How can an antibody grip a surface that mixes long, charged side chains with greasy ones? This site, on an endonuclease domain-containing protein from Allisonella histaminiformans, is mostly helical and sets arginines, a lysine and a glutamate among tyrosines, cysteines and aliphatic residues. Covering the nonpolar parts risks cutting the charges off from water.

Target sequence: MGKYIYGTPRAKQHARHLRKTMTREEGILWRCYLRKYPVRFYRQYAIGEYIADFYCRQAKLVIELDGLQHFMEAGQEHDPKRTGFMEKFGIQVLRFTNKEILSNLYGVCEYIDLVVKNRLKKLQNS

Starting antibody Fv: VH: QVQLVQSGAEVKKPGASVKVSCKASGYTFEDLGLNWVRQAPGQGLEWIGWIFLYDGFTKYNEKFKGRVTMTRDTSISTAYMELSRLRSDDTAVYYCATALFFKSEWRFYWGQGTLVTVSS VL: DIQMTQSPSSLSASVGDRVTITCKASQNIYSYLAWFQQKPGKAPKALIYSASKLLSGVPSRFSGSGSGTDFTLTISSLQPEDFATYYCQQLYEPPLTFGQGTKLEIK

Modelled complex:
Amino acid sequence: MGKYIYGTPRAKQHARHLRKTMTREEGILWRCYLRKYPVRFYRQYAIGEYIADFYCRQAKLVIELDGLQHFMEAGQEHDPKRTGFMEKFGIQVLRFTNKEILSNLYGVCEYIDLVVKNRLKKLQNS
Amino acid sequence: QVQLVQSGAEVKKPGASVKVSCKASGYTFEDLGLNWVRQAPGQGLEWIGWIFLYDGFTKYNEKFKGRVTMTRDTSISTAYMELSRLRSDDTAVYYCATALFFKSEWRFYWGQGTLVTVSS
Amino acid sequence: DIQMTQSPSSLSASVGDRVTITCKASQNIYSYLAWFQQKPGKAPKALIYSASKLLSGVPSRFSGSGSGTDFTLTISSLQPEDFATYYCQQLYEPPLTFGQGTKLEIK
């Protein structure tokens, strides 16, 4: 992959602050699963002007909890501009509610694993 | 090797409280979510609640709300379940249990159980 | 709360038999179900998670199937060490309820 999407300086600075103030649900998903996942995930990762809750670079996969982690301001769960930007660069976005994290962590983790494995296979074959 | 080691059996009178401990070893304590489950003699398993050991966030079965408190002490890698205003039907074996993700697979661990007997 | 109903409550079987235990959820739990084995005086032992995924170290004679509301644990050729009580547990929504248990006895 010769194309990288760098975060803007402003987004990178904001992302560093957000990494110090993880939400409860982000903390649960990170510590119980994503930090130990065999393919690396990053927390509060700047992609252009947007900040992803979690990002797997190898799979080009963003994971969002309730979609409230926008740089510019609180956005809706299904912000079309954010989705369009990610899709333009081949980035898939998975969204989970905070309720899903708190009540169905195992299901969330199983689905993430499925998506990561499928993404890596597709990107390797392209 | 992950191990969950619980405190010893206890005998209590109705109206008292009990605090069962669960010491975890062989894994990063603060990365665990810990379940508490009980089993009355000759009966099935009953989920009491769950605690995230990093920040102490808890989810309780509504059946026990107001009587159960789950806590932890990260300095000694120990979690606690306290049940107050005990009744005879609280007589049970109390288990701590966790599921953790390690080396690309889920692994389940249970403590050995703590018998709590509530009698006059 | 999601109720989990196991059947049968008990059964008798011989070594070598094929045994089937069912678990029914009162609402859709997708595949978020685990199966446990418990012997007298011991803590439960996990056998299967996500309805059909066998845990490491569990003999291949154990298998799980189902999704939605109807789930099955199968032991393909019963061994002497398999006589125990079996529980399902839904992992979809708190309280994380268990079935009542199925006691498997030697015939």
């Amino acid at each position: 992959m010769g194309k990288y999407i760098y975060g803007t300086p402003r987004a990178k600075q904001h992302a560093r602050h957000l990494r110090k103030t993880m939400t409860r649900e982000e903390g649960i998903l990170w510590r119980c699963y994503l930090r130990k996942y065999p393919v690396r995930f990053y927390r509060q990762y700047a992609i252009g002007e947007y900040i992803a809750d979690f990002y797997c670079r190898q799979a080009k996969l963003v994971i969002e909890l309730d979609g409230l982690q926008h740089f510019m301001e609180a956005g809706q769960e299904h912000d079309p501009k954010r989705t369009g930007f990610m899709e333009k660069f081949g980035i898939q976005v998975l969204r989970f509610t905070n309720k899903e994290i708190l009540s169905n962590l195992y299901g969330v983790c199983e689905y993430i694993d499925l998506v990561v494995k499928n993404r890596l296979k597709k990107l390797q074959n392209s | 090797q992950v191990q969950l080691v619980q405190s010893g059996a206890e005998v209590k009178k109705p109206g008292a409280s009990v605090k069962v401990s669960c010491k975890a070893s062989g894994y990063t304590f603060e990365d665990l979510g810990l379940n508490w489950v009980r089993q009355a003699p000759g009966q099935g398993l009953e989920w009491i609640g769950w605690i995230f050991l990093y920040d102490g966030f808890t989810k309780y079965n509504e059946k026990f709300k107001g009587r159960v408190t789950m806590t932890r002490d990260t300095s000694i890698s120990t979690a606690y379940m306290e049940l107050s205003r005990l009744r005879s039907d609280d007589t049970a074996v109390y288990y701590c249990a966790t599921a953790l993700f390690f080396k690309s697979e889920w692994r389940f661990y249970w403590g050995q159980g703590t018998l709590v007997t509530v009698s006059s | 709360d999601i109720q989990m109903t196991q059947s049968p409550s008990s059964l008798s079987a011989s070594v070598g038999d094929r045994v089937t235990i069912t678990c029914k959820a009162s609402q859709n739990i997708y595949s978020y179900l685990a199966w446990f084995q418990q012997k007298p005086g011991k803590a439960p032992k996990a056998l299967i998670y996500s309805a059909s995924k066998l845990l490491s170290g569990v003999p291949s004679r154990f298998s799980g199937s189902g999704s939605g509301t109807d789930f099955t644990l199968t032991i393909s050729s019963l061994q002497p060490e398999d006589f125990a009580t079996y529980y399902c547990q839904q992992l979809y929504e708190p309280p994380l309820t268990f079935g009542q248990g199925t006691k498997l006895e030697i015939k």

All structures here are modeled, and the effects on binding are computed estimates that no experiment has tested. Numbering is sequential along each chain. Binder residues are marked heavy or light, and all others belong to the target. Each round edits the best design so far, called the reference.

## Round 1

Problem: What follows from changing heavy Tyr27 to Trp in CDR-H1 and heavy Trp106 to Arg in CDR-H3?

Solution: The pair is predicted to be severely damaging and is dropped. Heavy Tyr27 originally rests against target Lys36, and heavy Trp106 against Tyr33, Tyr106 and Cys109. The edited antibody cannot be placed reliably, so its contacts are unknown. Putting charge on that largely nonpolar patch is a plausible cause.

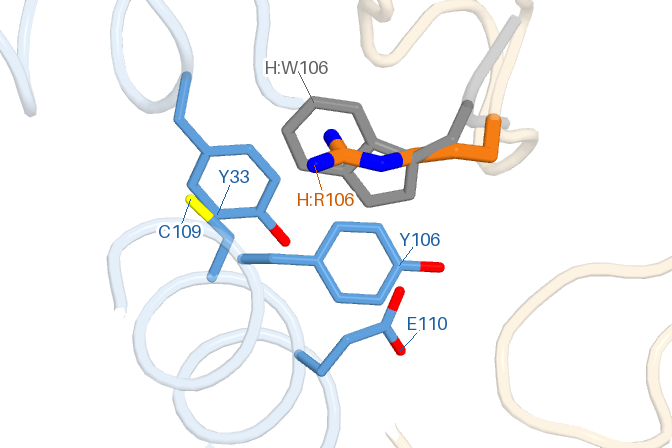
Heavy Trp106 to Arg, old side chain gray and new orange, with target Tyr33, Tyr106, Cys109 and Glu110 in blue. Throughout, dashed lines are the polar contacts of just the one model drawn; the text counts only contacts that most of the models share.

## Round 2

Problem: How do heavy Asp55 to Val in CDR-H2 and light Leu91 to Pro in CDR-L3 fare?

Solution: They are predicted to be tolerated, leaving the reference unchanged. Heavy Val55 trades a salt bridge with target Arg24 for packing against Arg24 and Ile28, perhaps an even exchange, while neighboring aromatic contacts rearrange. Light Pro91 meets Tyr106 as leucine does.

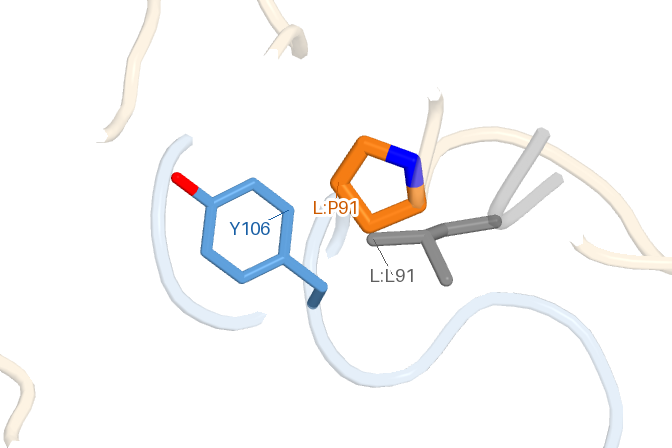
Light Leu91 to Pro beside target Tyr106.

## Round 3

Problem: What does light Leu96 to Tyr do in CDR-L3?

Solution: This edit is expected to help and joins the reference. Leucine has no lasting target contact, whereas the longer tyrosine hydrogen-bonds to the backbone of Ser103. That added reach may contribute, although light Tyr92 loses its packing against Asn104.

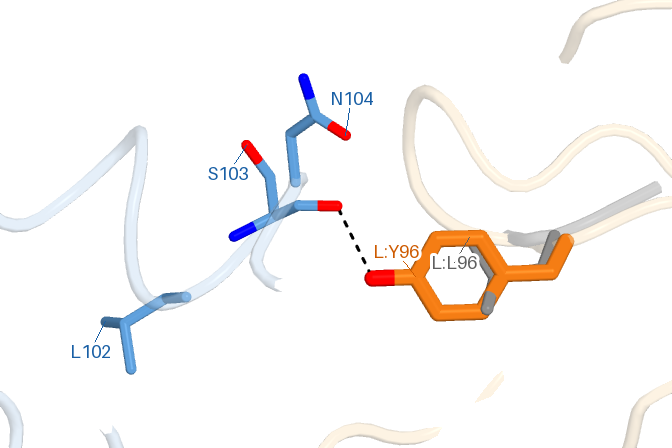
Light Leu96 to Tyr near target Leu102, Ser103 and Asn104.

## Round 4

Problem: What about heavy Phe52 to Trp in CDR-H2 with heavy Phe101 to Tyr in CDR-H3?

Solution: The combination is predicted to be advantageous, and both edits carry forward. Heavy Trp52 still covers target Ile28, Arg31 and Cys32 but leaves Gly27, and heavy Trp50 leaves Ile28. Heavy Tyr101 retains Tyr33, Lys36 and Tyr37. These contacts neither explain the gain nor assign it to one edit.

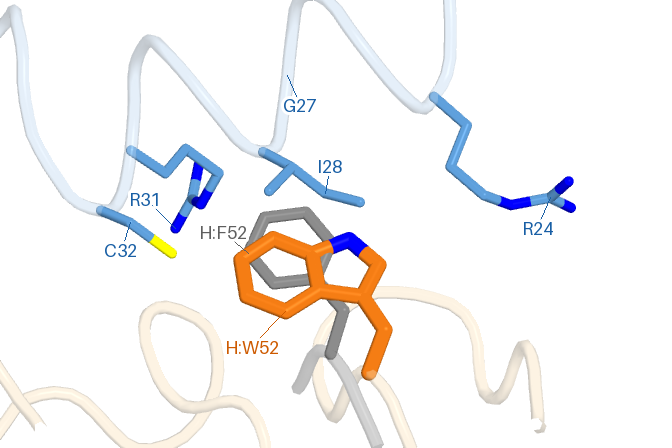
Heavy Phe52 to Trp with target Gly27, Ile28, Arg31 and Cys32.

## Round 5

Problem: How does the design respond to heavy Glu30 to Asp in CDR-H1 and heavy Tyr101 to Arg?

Solution: Expected to hurt badly, these edits are discarded. In the reference, heavy Glu30 only grazes target Arg31, while heavy Tyr101 lies against Tyr33, Lys36 and Tyr37. No dependable model of the new complex emerges. Arginine may sacrifice ring packing while bringing positive charge near Lys36.

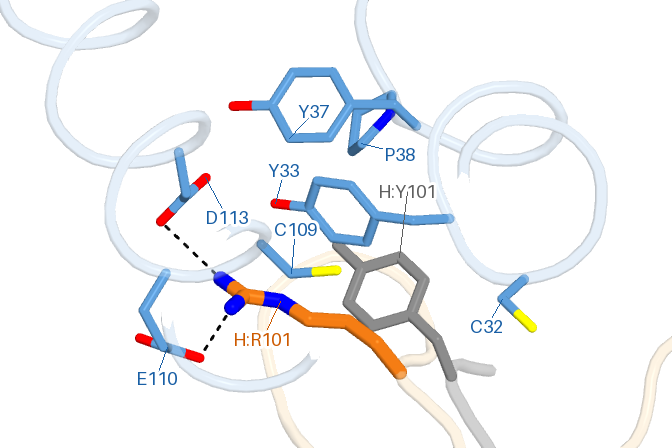
Heavy Tyr101 to Arg with target Tyr33, Tyr37, Pro38 and nearby residues.

## Round 6

Problem: What if heavy Glu30 to Asp comes with heavy Trp52 to Phe instead?

Solution: This pairing is predicted to be tolerated, and the reference stands. Heavy Asp30 still grazes target Arg31, heavy Phe52 regains Gly27, and heavy Trp50 regains Ile28. By inference, heavy position 101 is the likelier source of both the gain in round 4 and the loss in round 5.

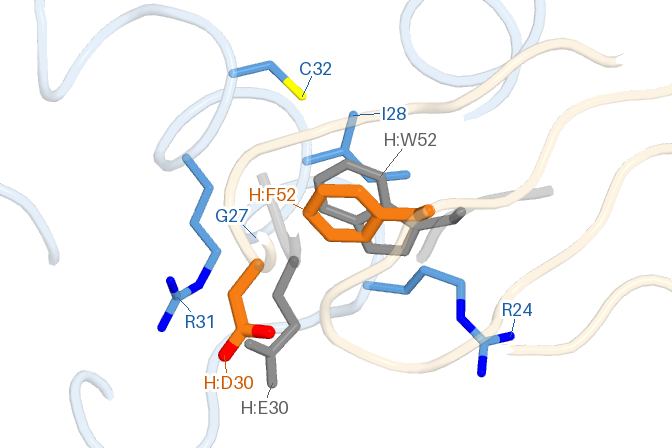
Heavy Trp52 to Phe and heavy Glu30 to Asp around target Gly27, Ile28, Arg31 and Cys32.

## Round 7

Problem: In CDR-L3, what comes of light Glu93 to Met and light Tyr96 to Asp?

Solution: The predicted effect is neutral, so neither is adopted. Light position 93 skims target Ser103 either way. Light Asp96 loses the backbone hydrogen bond to Ser103 and heavy Asp31 its salt bridge to Lys36, while light Tyr92 recovers Asn104. The hydrogen bond thus seems dispensable, and may not fully explain round 3.

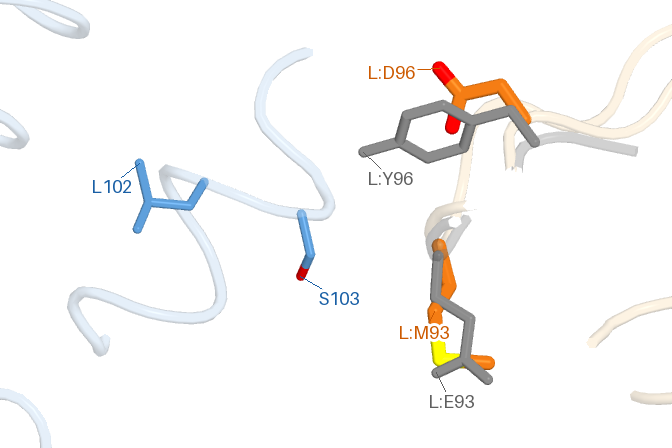
Light Tyr96 to Asp and light Glu93 to Met near target Leu102 and Ser103.

## Round 8

Problem: Where do light Lys53 to Arg in CDR-L2 and light Leu91 to Thr lead?

Solution: Together they are predicted to be tolerated, without displacing the reference. Arginine preserves the positive charge, packing and salt bridge at target Glu110. Light position 91 only brushes Ser103 and Asn104, before and after.

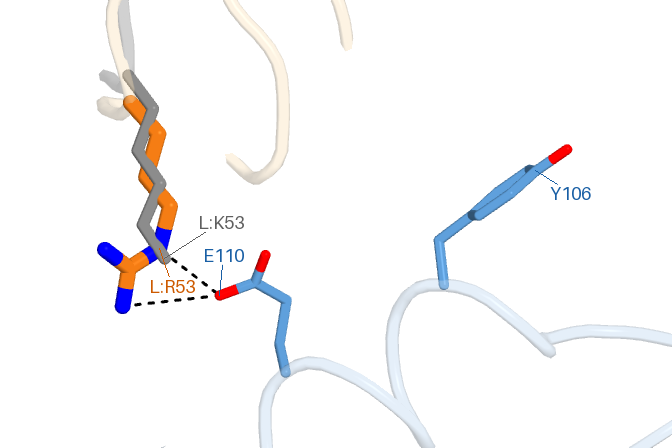
Light Lys53 to Arg with target Tyr106 and Glu110.

## Round 9

Problem: What happens with heavy Thr28 to Gly in CDR-H1 and heavy Trp52 to Asp?

Solution: The edits are predicted to be strongly damaging and are rejected. Heavy Asp52 forms a salt bridge with target Arg31 but surrenders the ring's packing across Ile28, Arg31 and Cys32. Heavy Asp31 also loses its bridges to Arg31 and Lys36. One new charge pair probably cannot repay those losses. Heavy Gly28 gives up only a faint contact with Arg31, though it could also loosen the loop.

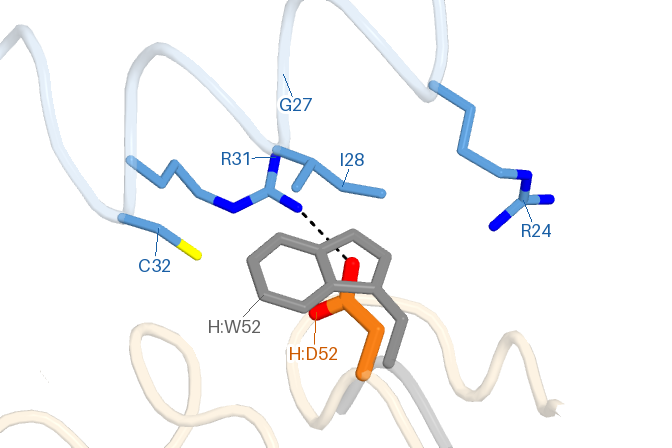
Heavy Trp52 to Asp beside target Ile28, Arg31 and Cys32.

## Round 10

Problem: What is the effect of light Tyr92 to Arg in CDR-L3?

Solution: It is expected neither to help nor to hurt, and tyrosine stays. Both side chains make only glancing contact with target Ser103 and Asn104, which suggests that little depends on this position.

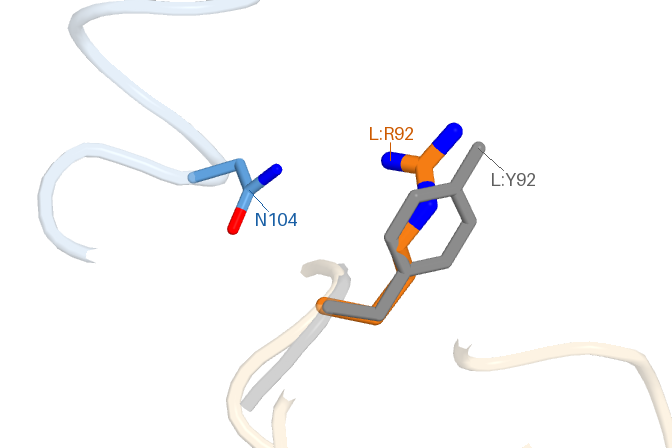
Light Tyr92 to Arg near target Asn104.

## Round 11

Problem: How do heavy Asp55 to Ser and light Glu93 to Thr compare with the reference?

Solution: They are expected to hurt and are set aside. Heavy Ser55 loses the salt bridge to target Arg24, while light position 93 remains marginal at Ser103. Unlike valine in round 2, serine supplies no replacement packing, which may explain the difference.

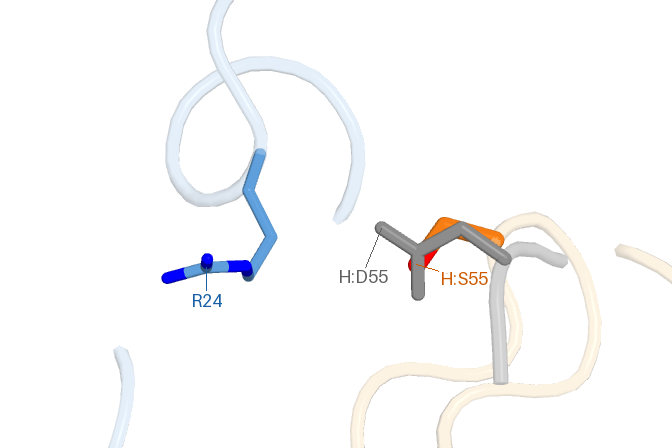
Heavy Asp55 to Ser with target Arg24.

## Round 12

Problem: What does heavy Phe57 to Tyr change in CDR-H2?

Solution: The edit is predicted to be tolerated but is not retained. Either ring lies against target Arg24 and Leu102, and the added hydroxyl finds no evident partner.

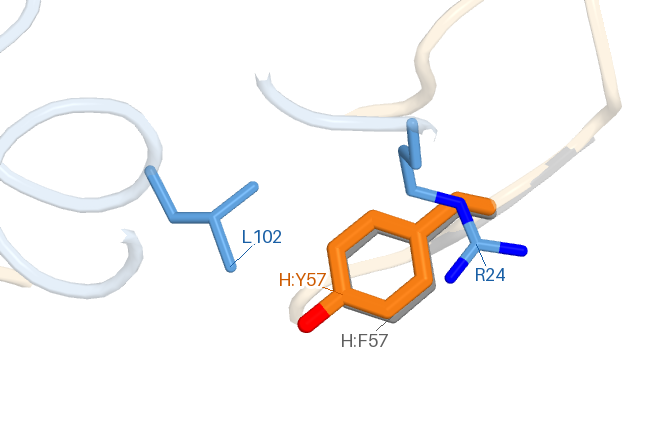
Heavy Phe57 to Tyr with target Arg24 and Leu102.

## Round 13

Problem: What results from heavy Tyr27 to Arg together with light Tyr32 to Arg in CDR-L1?

Solution: Little change is predicted, and the reference holds. Heavy Arg27 loses tyrosine's hydrogen bond and packing with target Lys36, which heavy Asp31 now leans against. Light Arg32 keeps Asn104 and Gly107 and adds a salt bridge to Glu110, so gains may offset losses. This latitude at heavy position 27 also points toward heavy Trp106 to Arg as the trouble in round 1.

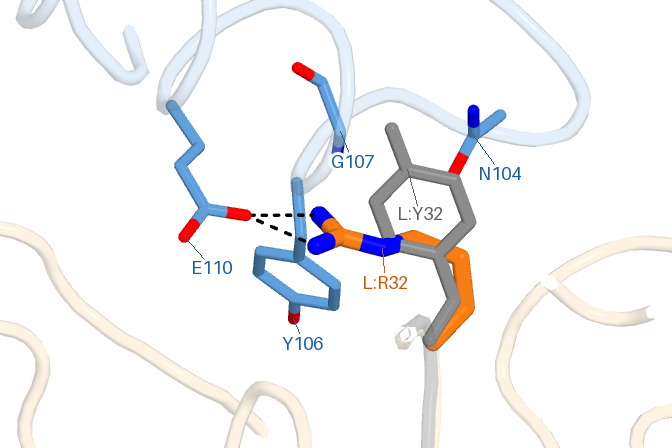
Light Tyr32 to Arg among target Asn104, Tyr106, Gly107 and Glu110.

## Round 14

Problem: Within CDR-H1, how do heavy Glu30 to Leu and heavy Gly33 to Ile fare?

Solution: Predicted to be advantageous, the pair enters the reference. Heavy Ile33 packs against target Cys32, where glycine offers no stable contact, while heavy position 30 still just grazes Arg31. Heavy Trp50 gains Leu102 and heavy Trp52 gains Arg24, although heavy Lys59 loses its hydrogen bond to the Leu102 backbone. Filling space beside a nonpolar cysteine is a plausible benefit, but neither edit is tested alone.

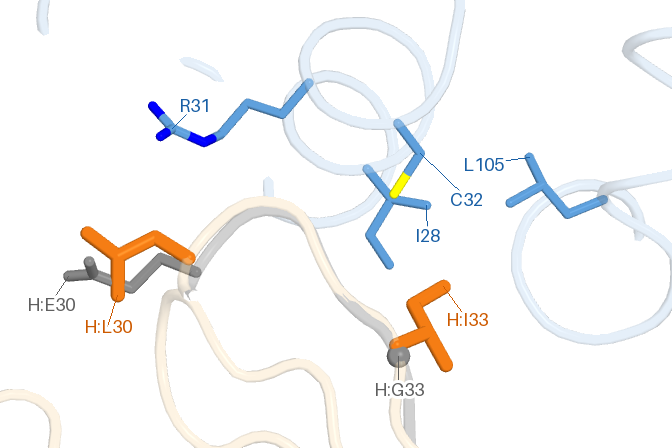
Heavy Gly33 to Ile and heavy Glu30 to Leu with target Ile28, Arg31, Cys32 and Leu105.

## Round 15

Problem: What about heavy Tyr54 to Trp in CDR-H2 with light Tyr32 to His?

Solution: These edits are predicted to be tolerated and go no further. Either ring at heavy position 54 rests on target Arg31. Light His32 keeps Asn104 and Gly107 and adds a hydrogen bond to Asn104. That gain may be offset at Lys36, which loses its packing with heavy Tyr27 and its bridge to heavy Asp31.

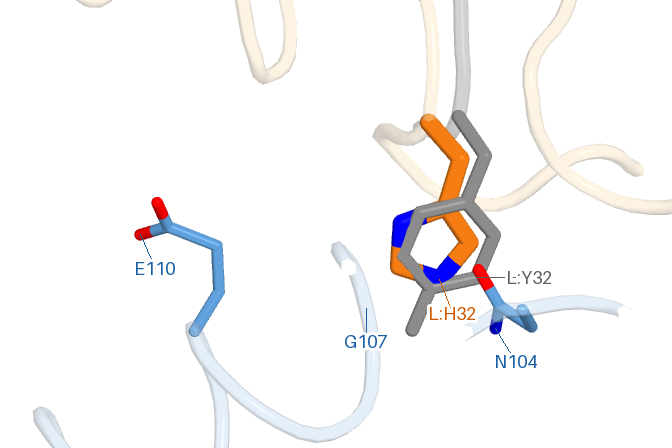
Light Tyr32 to His near target Asn104, Gly107 and Glu110.

## Round 16

Problem: What follows from heavy Leu30 to Pro and, in the framework, light Tyr49 to Trp?

Solution: No real change in binding is expected, so the reference remains. Both positions stay peripheral: heavy Pro30 skims target Arg31, and light Trp49 brushes Tyr106 as well as Glu110. Meanwhile, heavy Trp52 exchanges contact with Cys32 for Gly27.

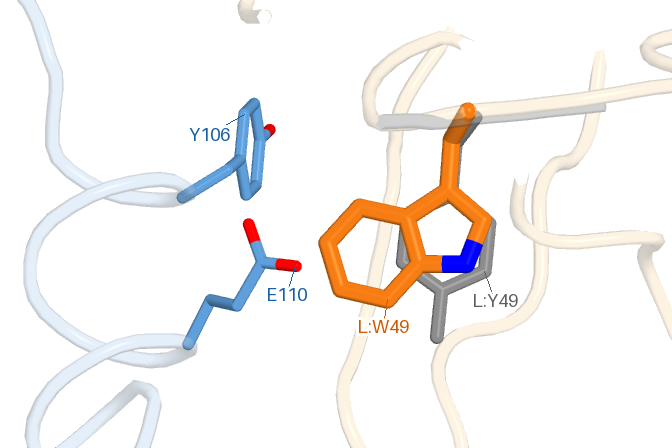
Light Tyr49 to Trp with target Tyr106 and Glu110.

## What the predictions favor

The best design comes from round 14 and is predicted to be far better than the start, with a confidently modeled interface. It carries light Leu96 to Tyr plus four heavy edits: Glu30 to Leu, Gly33 to Ile, Phe52 to Trp and Phe101 to Tyr.

Final design: VH: QVQLVQSGAEVKKPGASVKVSCKASGYTFLDLILNWVRQAPGQGLEWIGWIWLYDGFTKYNEKFKGRVTMTRDTSISTAYMELSRLRSDDTAVYYCATALYFKSEWRFYWGQGTLVTVSS VL: DIQMTQSPSSLSASVGDRVTITCKASQNIYSYLAWFQQKPGKAPKALIYSASKLLSGVPSRFSGSGSGTDFTLTISSLQPEDFATYYCQQLYEPPYTFGQGTKLEIK

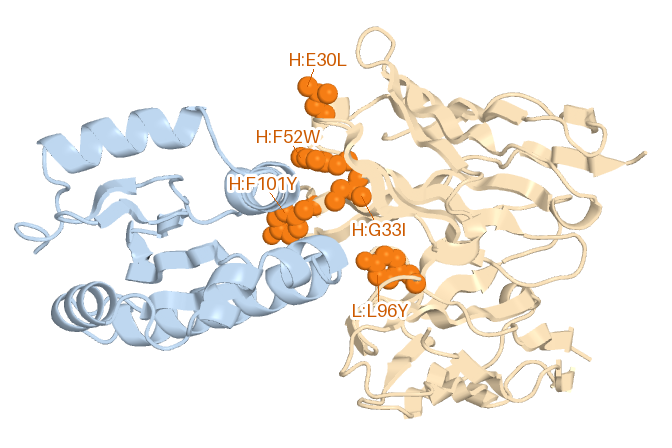
The final complex, with the target pale blue, the binder pale orange and side chains that differ from the start as orange spheres.

The predictions favor an aromatic core: Trp or Phe at heavy position 52 over target Ile28, Arg31 and Cys32, heavy Tyr101 against Tyr33, Lys36, Tyr37 and Pro38, and heavy Trp106 against Tyr33, Tyr106 and Cys109. Nonpolar heavy Ile33 adds cover at Cys32. At light position 96, near Ser103, tyrosine is preferred to leucine, though a variant with aspartate fares comparably to the tyrosine design.

Around that core, the models favor complementary charges: heavy Asp31 for target Arg31, Arg35 and Lys36, and Lys or Arg at light position 53 for Glu110. Heavy position 55 appears to need some hold on Arg24, through either charge or packing. Light positions 49, 91 and 92 look more permissive. The changes to avoid, judging from paired edits, are charged replacements for the core rings and giving up the Arg24 salt bridge with nothing in its place.